Tuning a helical minibinder against a UPF0102 protein

The starting design is an 89-residue helical minibinder that rests mainly its third and fourth helices against the target, UPF0102 protein A2370_02135 from the Parcubacteria group.

Target sequence: MDNRTEKRRVGDMGESLAADWLKRQGFKILDRNYLTKFGEIDIVGKKDGKIVFFEVKTVTQETSGGGFPWQNEDHYEPEDNIHPWKLKRLSRTIEIYLSDKNIDEDSDWQLDCLSVYLDGEGRLIKIEQVEDVF

Starting binder: SRELIEKLIRRFRALVEKYRGEIEERHYRAMRRIMNRLERMAERGASESAVLDVGMELMEVIVEADDDRMLDELVAIMEEGAEEHAAAQ

Predicted complex (target, then binder):
């Protein structure tokens, strides 16, 4: 299995875990993996009348010789840096989504980033949400 | 990071010229005009935000040209540039 196939598999696992976690946080999941030529929205959710778009980042932790609980939390730094061009591409994709679903362009929405932390066995350690990353 | 932006702009120009004669002339001319603006802005020290906005205009025209090869190459250049920027920090 090459590195690209494993990375895709881990990312898909992270998105599924994020979606389940969001449901437990009270979100209704409206869409997943909404794709345009400009980019992709990983998850679209709605809570308390507000539409929230989610970028999901999966952070894996490798355990070298049997990790300890605190190693699972400290081995991987959160990746919250979104390159400015990626943000603009995602903004364009969000515009297309709103138009495609006939949602008022002035609707109250935001973009959040979810970091999904997995241990070396693929088990969920934690999920962190950074709100309003625009 | 100014040097990285200028390097990316040079890569965008090379991509546009690579597809001359393979895309509709009206799209090529629009892309060329955008590249001329980007290069002048970079030479004059325009803000990063202004450069990014015009870079998105280039992407819009490439999407309109509907050539998936060219679009894939553009995205790859953008992603490689982002990786280089992160590594330079």
């Amino acid at each position: 299995m090459d590195n690209r196939t494993e990375k895709r598999r881990v990312g898909d696992m992270g998105e599924s875990l994020a979606a389940d976690w969001l449901k437990r946080q009270g979100f209704k999941i409206l869409d997943r993996n909404y794709l345009t030529k400009f980019g992709e929205i990983d998850i679209v959710g709605k809570k308390d009348g507000k539409i929230v778009f989610f970028e999901v980042k999966t952070v894996t932790q490798e355990t070298s010789g049997g990790g300890f609980p605190w190693q699972n939390e400290d081995h991987y730094e959160p990746e919250d840096n979104i390159h400015p061009w990626k943000l603009k591409r995602l903004s364009r994709t969000i515009e297309i989504y709103l138009s495609d679903k006939n949602i008022d362009e002035d609707s109250d929405w935001q973009l959040d980033c979810l970091s999904v932390y997995l241990d070396g066995e693929g088990r969920l350690i934690k999920i962190e949400q950074v709100e309003d990353v625009f | 990071s100014r040097e990285l932006i200028e390097k990316l702009i040079r890569r965008f120009r090379a991509l546009v010229e690579k597809y001359r004669g393979e895309i509709e002339e009206r799209h090529y001319r629009a892309m060329r005009r955008i590249m001329n603006r980007l290069e002048r802005m970079a030479e004059r020290g325009a803000s990063e935000s202004a450069v990014l906005d015009v870079g998105m205009e280039l992407m819009e025209v490439i999407v309109e040209a509907d050539d998936d090869r060219m679009l894939d190459e553009l995205v790859a250049i953008m992603e490689e540039g982002a990786e280089e920027h992160a590594a330079a920090q």

Every structure and effect here is computed, and none has been confirmed by experiment.

The target offers a helical patch (P84, W85, K88, R89 and R92) flanked by the loop residues K37, F38 and H83. The binder's third helix lays L52, M56, M59 and V63 across it, while its D53, E60, D66 and D68 form salt bridges with the target's positive side chains. Each mutant is made from, and compared with, the baseline, meaning the best design so far.

1. What happens when V75N puts a polar amide on the binder's fourth helix, where valine only grazes the target's R89? The swap is predicted to be damaging. The mutant cannot be placed on the target with confidence, so no new contacts explain the loss.

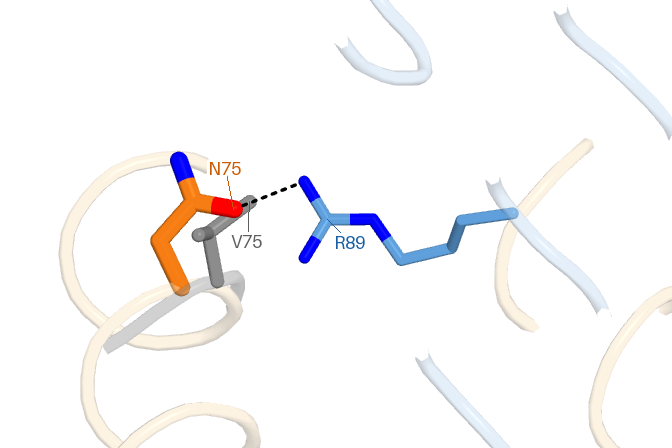
V75N beside the target's R89, with the old side chain gray, the new one orange and the target blue. In every panel, a dashed line is a polar contact in that particular model; the text goes by what most predictions agree on, which may be fewer bonds.

2. Can tyrosines serve in F12Y and E60Y, where the binder's F12 lies against target W85, and its E60 touches target F38 and pairs with R92? The prediction is severely damaging, with no dependable placement. Losing a salt bridge is a plausible cost, though the two swaps cannot be separated.

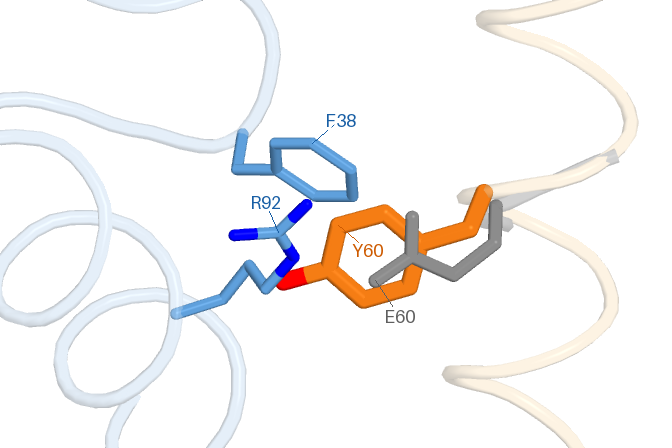
E60Y laid onto the earlier pose, with the target's F38 and R92.

3. The binder's L8, on the first helix, leans on target W85, so how does an aromatic ring fare there, as L8F? It is predicted to be strongly damaging. No reliable pose emerges; perhaps the rigid ring fits poorly in the space leucine fills.

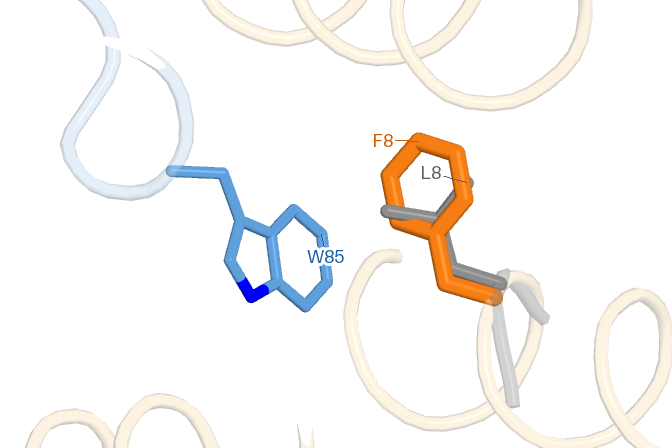
L8F laid onto the earlier pose, near the target's W85.

4. What of I5Y, at a first-helix position with no steady target contact, together with D66E, which lengthens a loop residue paired with target K37? The pair is predicted to be tolerated, and the baseline stays. The tyrosine brushes target W85 and the glutamate loses the salt bridge, suggesting that this bridge is dispensable here.

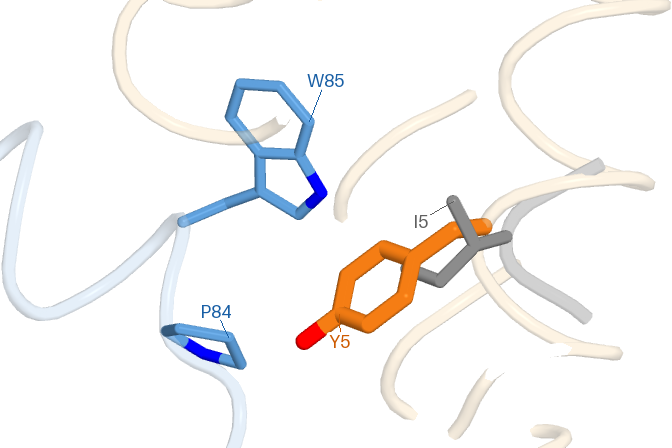
I5Y with the target's P84 and W85, the old binder laid onto the new pose.

5. Is there room for D66Y and A82L, which enlarge that same partner of K37 and a fourth-helix alanine lying against target H83? Together they are predicted to be very damaging, leaving the binder's position uncertain. Added bulk at either site could be responsible.

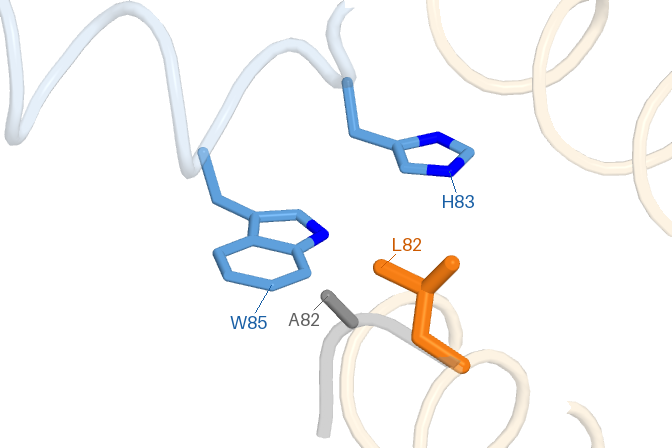
A82L with the target's H83 and W85.

6. How does M59R fare in the third helix, where methionine nestles against the target's F38 and R89? This swap is predicted to be severely damaging. There is no trustworthy pose to inspect, but a positive charge probably sits badly between an aromatic ring and another arginine.

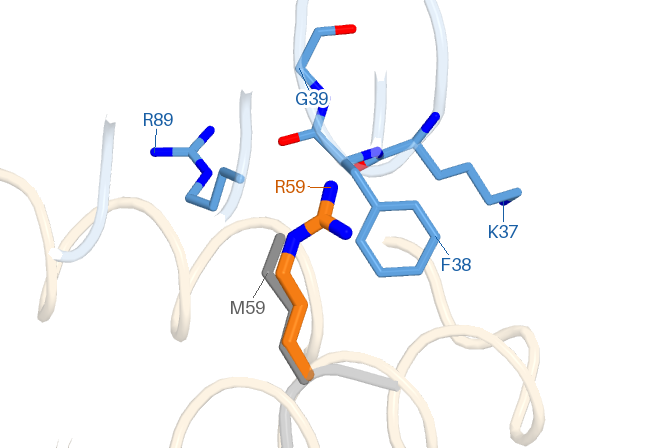
M59R laid onto the earlier pose, with the target's K37, F38, G39 and R89.

7. What if F12W enlarges the binder's ring against target W85, while E48R reverses a third-helix charge that just reaches target P84? The result is predicted to be highly damaging, without a settled pose. Crowding, or more positive charge facing an already positive site, might explain it.

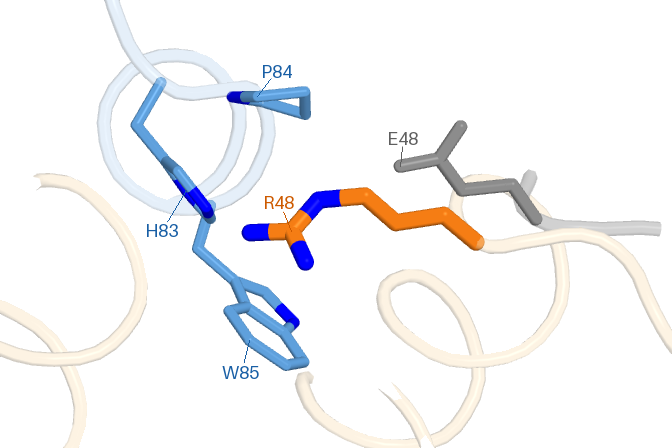
E48R laid onto the earlier pose, with the target's H83, P84 and W85.

8. How about R29E, on the second helix with no steady target contact, plus E48Y at that same position skimming target P84? This mutant is predicted to be strongly advantageous, and both swaps enter the baseline. The binder's Y48 now rests against target H83, its E29 makes no lasting contact, and its L8 and F12 let go of target W85. The aromatic contact is a tempting explanation, but R29E also makes the binder more negative opposite a positive site, so neither earns sole credit.

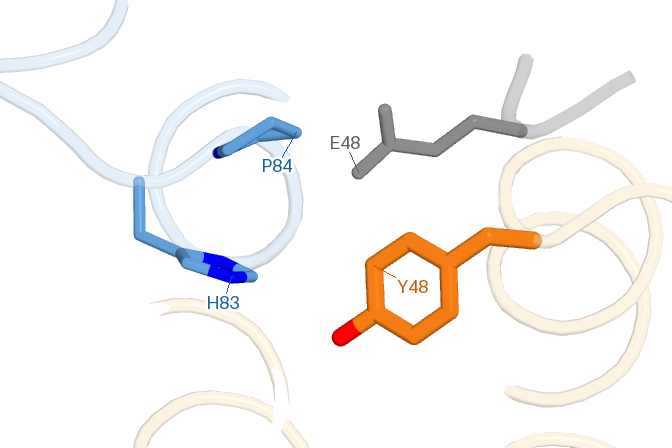
E48Y with the target's H83 and P84.

9. What follows from K7R, at a first-helix position free of steady target contacts, and A82E, replacing the alanine against target H83? The combination is predicted to be tolerated and is not kept. The glutamate touches the target's H83 and W85 and hydrogen bonds to the W85 backbone, while the binder's Y48 leaves H83. Gain and loss may cancel.

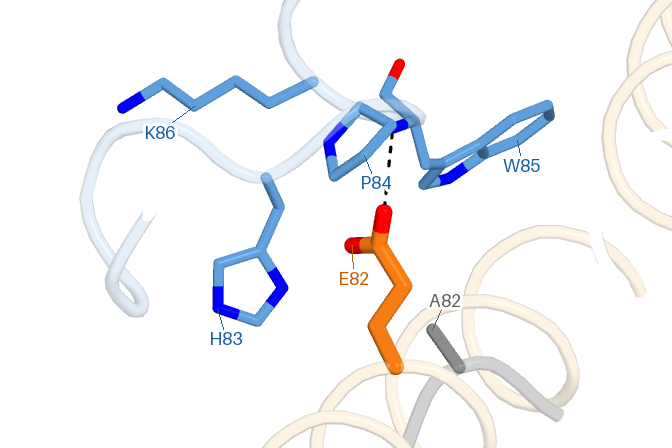
A82E with the target's H83, P84, W85 and K86.

10. With the binder's V75 now settled against target R89, what does V75N do? This time it is predicted to be advantageous, and it joins the baseline. The asparagine hydrogen bonds to target W85, and the binder's Y48 shifts from target H83 to P84. Since the same swap harms the starting design, its value seems to depend on the setting that R29E and E48Y create.

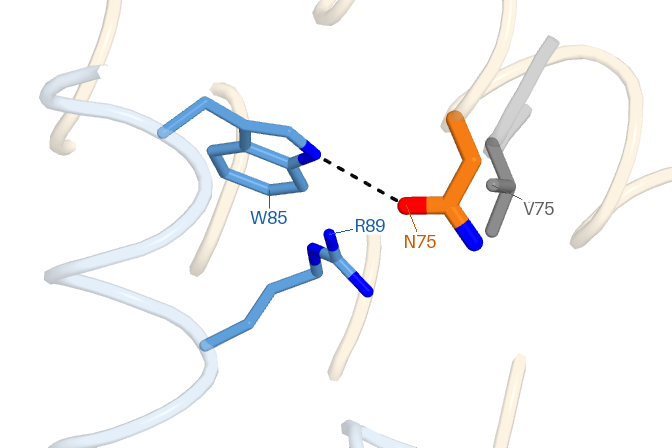
V75N with the target's W85 and R89.

11. Does branching matter in L52I, where the third-helix leucine touches the target's P84, W85 and K88? The swap is predicted to be neutral, so leucine stays. Isoleucine reaches the same residues, suggesting that either hydrophobic shape serves.

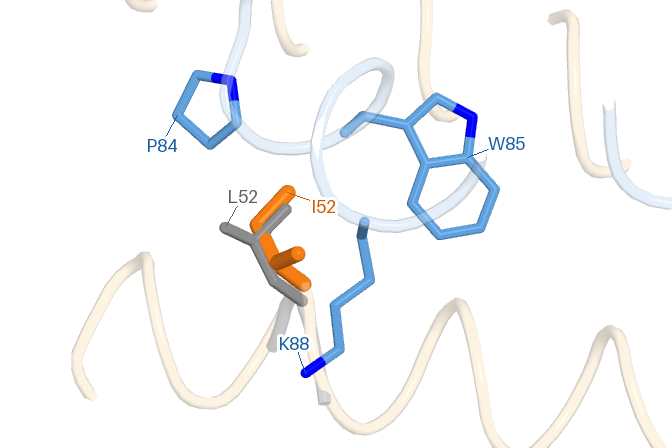
L52I with the target's P84, W85 and K88.

12. What comes of D53L and D66G, which replace the binder's aspartates paired with target K88 and K37, respectively? The predicted effect is damaging. Leucine only skims K88, and glycine holds no steady contact. The earlier tolerance of D66E hints that the K88 bridge matters more, although glycine could also loosen the binder's loop.

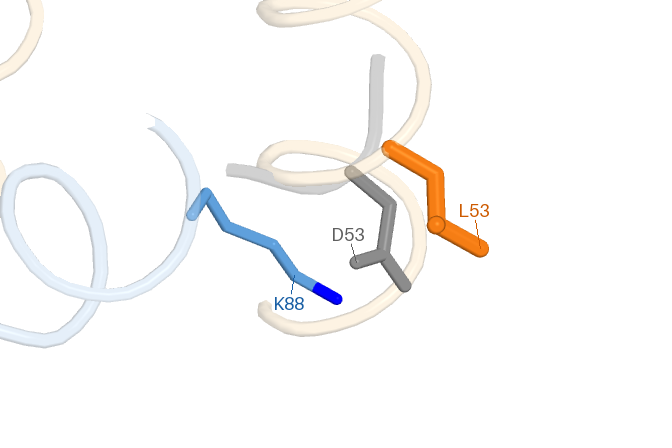
D53L with the target's K88.

13. Can M59Y stand in for a methionine that now touches the target's F38, W85 and R89? It is predicted to be strongly damaging. Tyrosine keeps those neighbors and hydrogen bonds to the backbone of target K37, while the binder's N75 gains a hydrogen bond to target R89 and its E60 loses its packing against target R92. These contacts hardly explain so large a drop; the stiff ring may strain the fit.

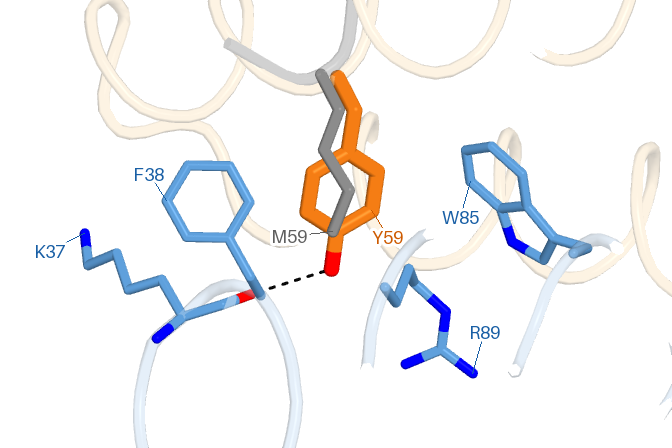
M59Y with the target's K37, F38, W85 and R89.

14. What about a flexible lysine at that site, M59K, along with A82D at the alanine beside target H83? This pair is predicted to be severely damaging, and no convincing placement is found. As with M59R, positive charge near target R89 is suspect, though the aspartate may contribute.

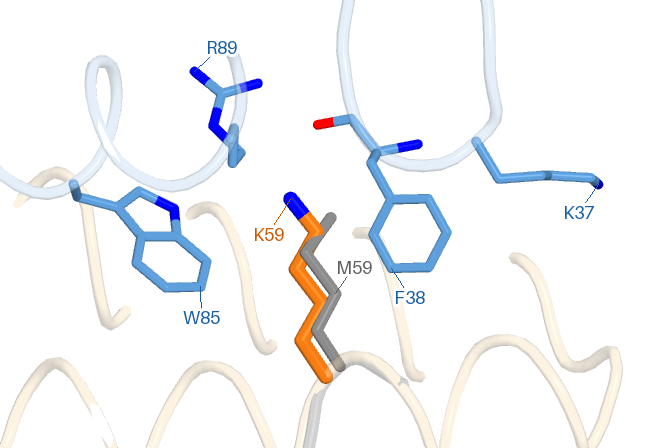
M59K laid onto the earlier pose, with the target's K37, F38, W85 and R89.

15. How does A82E behave alone, again replacing the alanine against target H83? It is predicted to be tolerated, and alanine is retained. Glutamate touches the target's H83, P84 and W85 and hydrogen bonds to the W85 backbone. Meanwhile the binder's Y48 and L52 lose target P84 and its M56 loses target R92, which looks like an even trade.

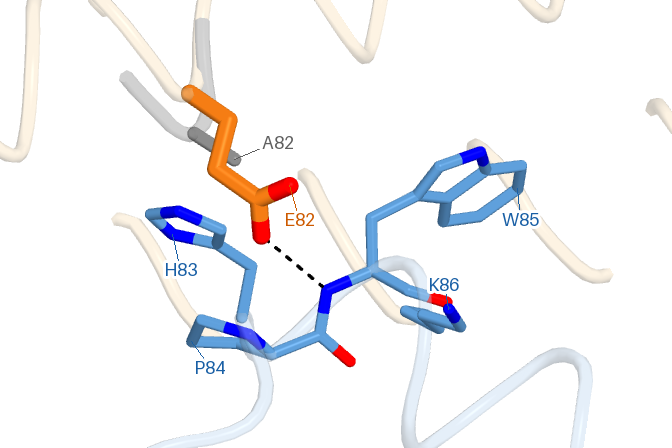
A82E with the target's H83, P84, W85 and K86.

16. What does L4I do in the first helix, where leucine has no steady contact with the target? The prediction is essentially unchanged, and so is the baseline. Isoleucine also stays clear of the target, which probably explains the indifference.

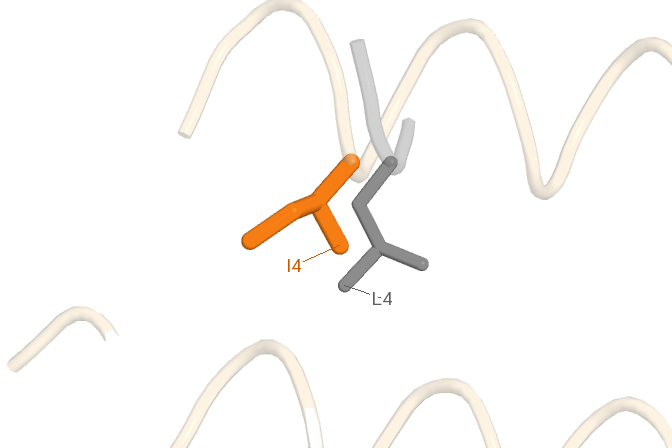
L4I, with no target residue near enough to draw.

17. What happens when G55Q adds a side chain to the third helix, where glycine lightly touches target W85? The swap is predicted to be very damaging. The binder's Q55 and N75 both gain hydrogen bonds to target R89, but its M56 and M59 come off target W85 and its Y48 off P84. Glutamine apparently disrupts packing that is worth more than the new bonds.

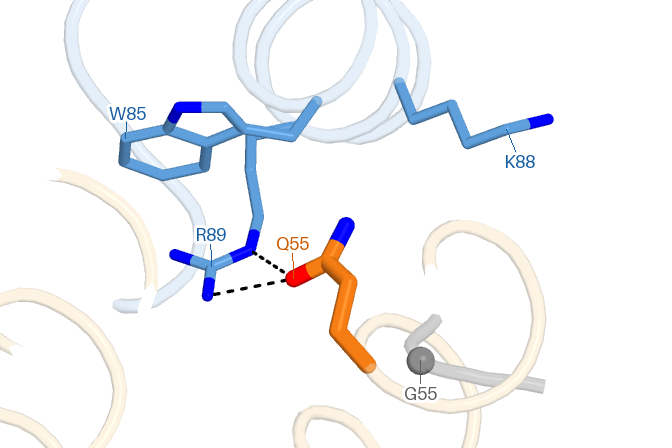
G55Q with the target's W85, K88 and R89.

The best design overall carries R29E, E48Y and V75N. It is predicted to be far better than the start, with a confidently modelled interface.

Final binder: SRELIEKLIRRFRALVEKYRGEIEERHYEAMRRIMNRLERMAERGASYSAVLDVGMELMEVIVEADDDRMLDELNAIMEEGAEEHAAAQ

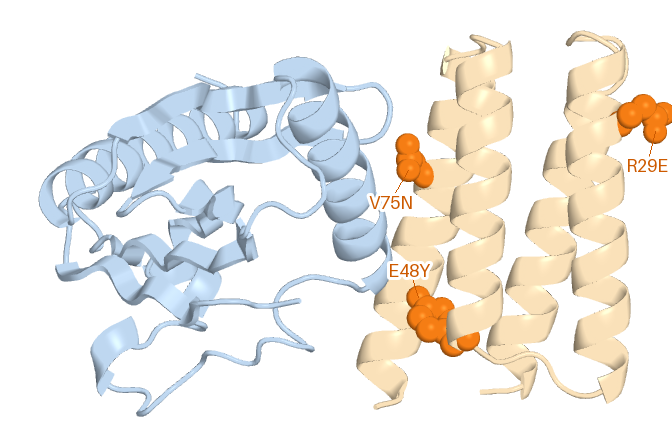
The whole final complex, with the target pale blue, the binder pale orange and the side chains that differ from the start as orange spheres.

For this target, the predictions favor a hydrophobic strip on the binder's third helix: L52 (or isoleucine), M56, M59 and V63, covering the target's W85, F38 and their neighbors. Methionine is preferred at binder position 59, and tiny glycine at 55. The binder's Y48, favored in company with E29, covers target P84. On the fourth helix, L71, M78 and A82 meet the target's K37, W85 and H83, respectively, and N75 hydrogen bonds to W85 once E29 and Y48 are present.

Around this core, the predictions favor acidic side chains, with the binder's D53 facing target K88, E60 facing R92, E79 facing R89, and D68 and the seemingly less critical D66 facing K37. They disfavor arginine or tyrosine at binder position 59, glutamine at 55, phenylalanine at 8 in the starting design, and removing the charges at 53 and 66 together. An added hydrogen bond is no assurance of a predicted gain, especially when packing elsewhere gives way.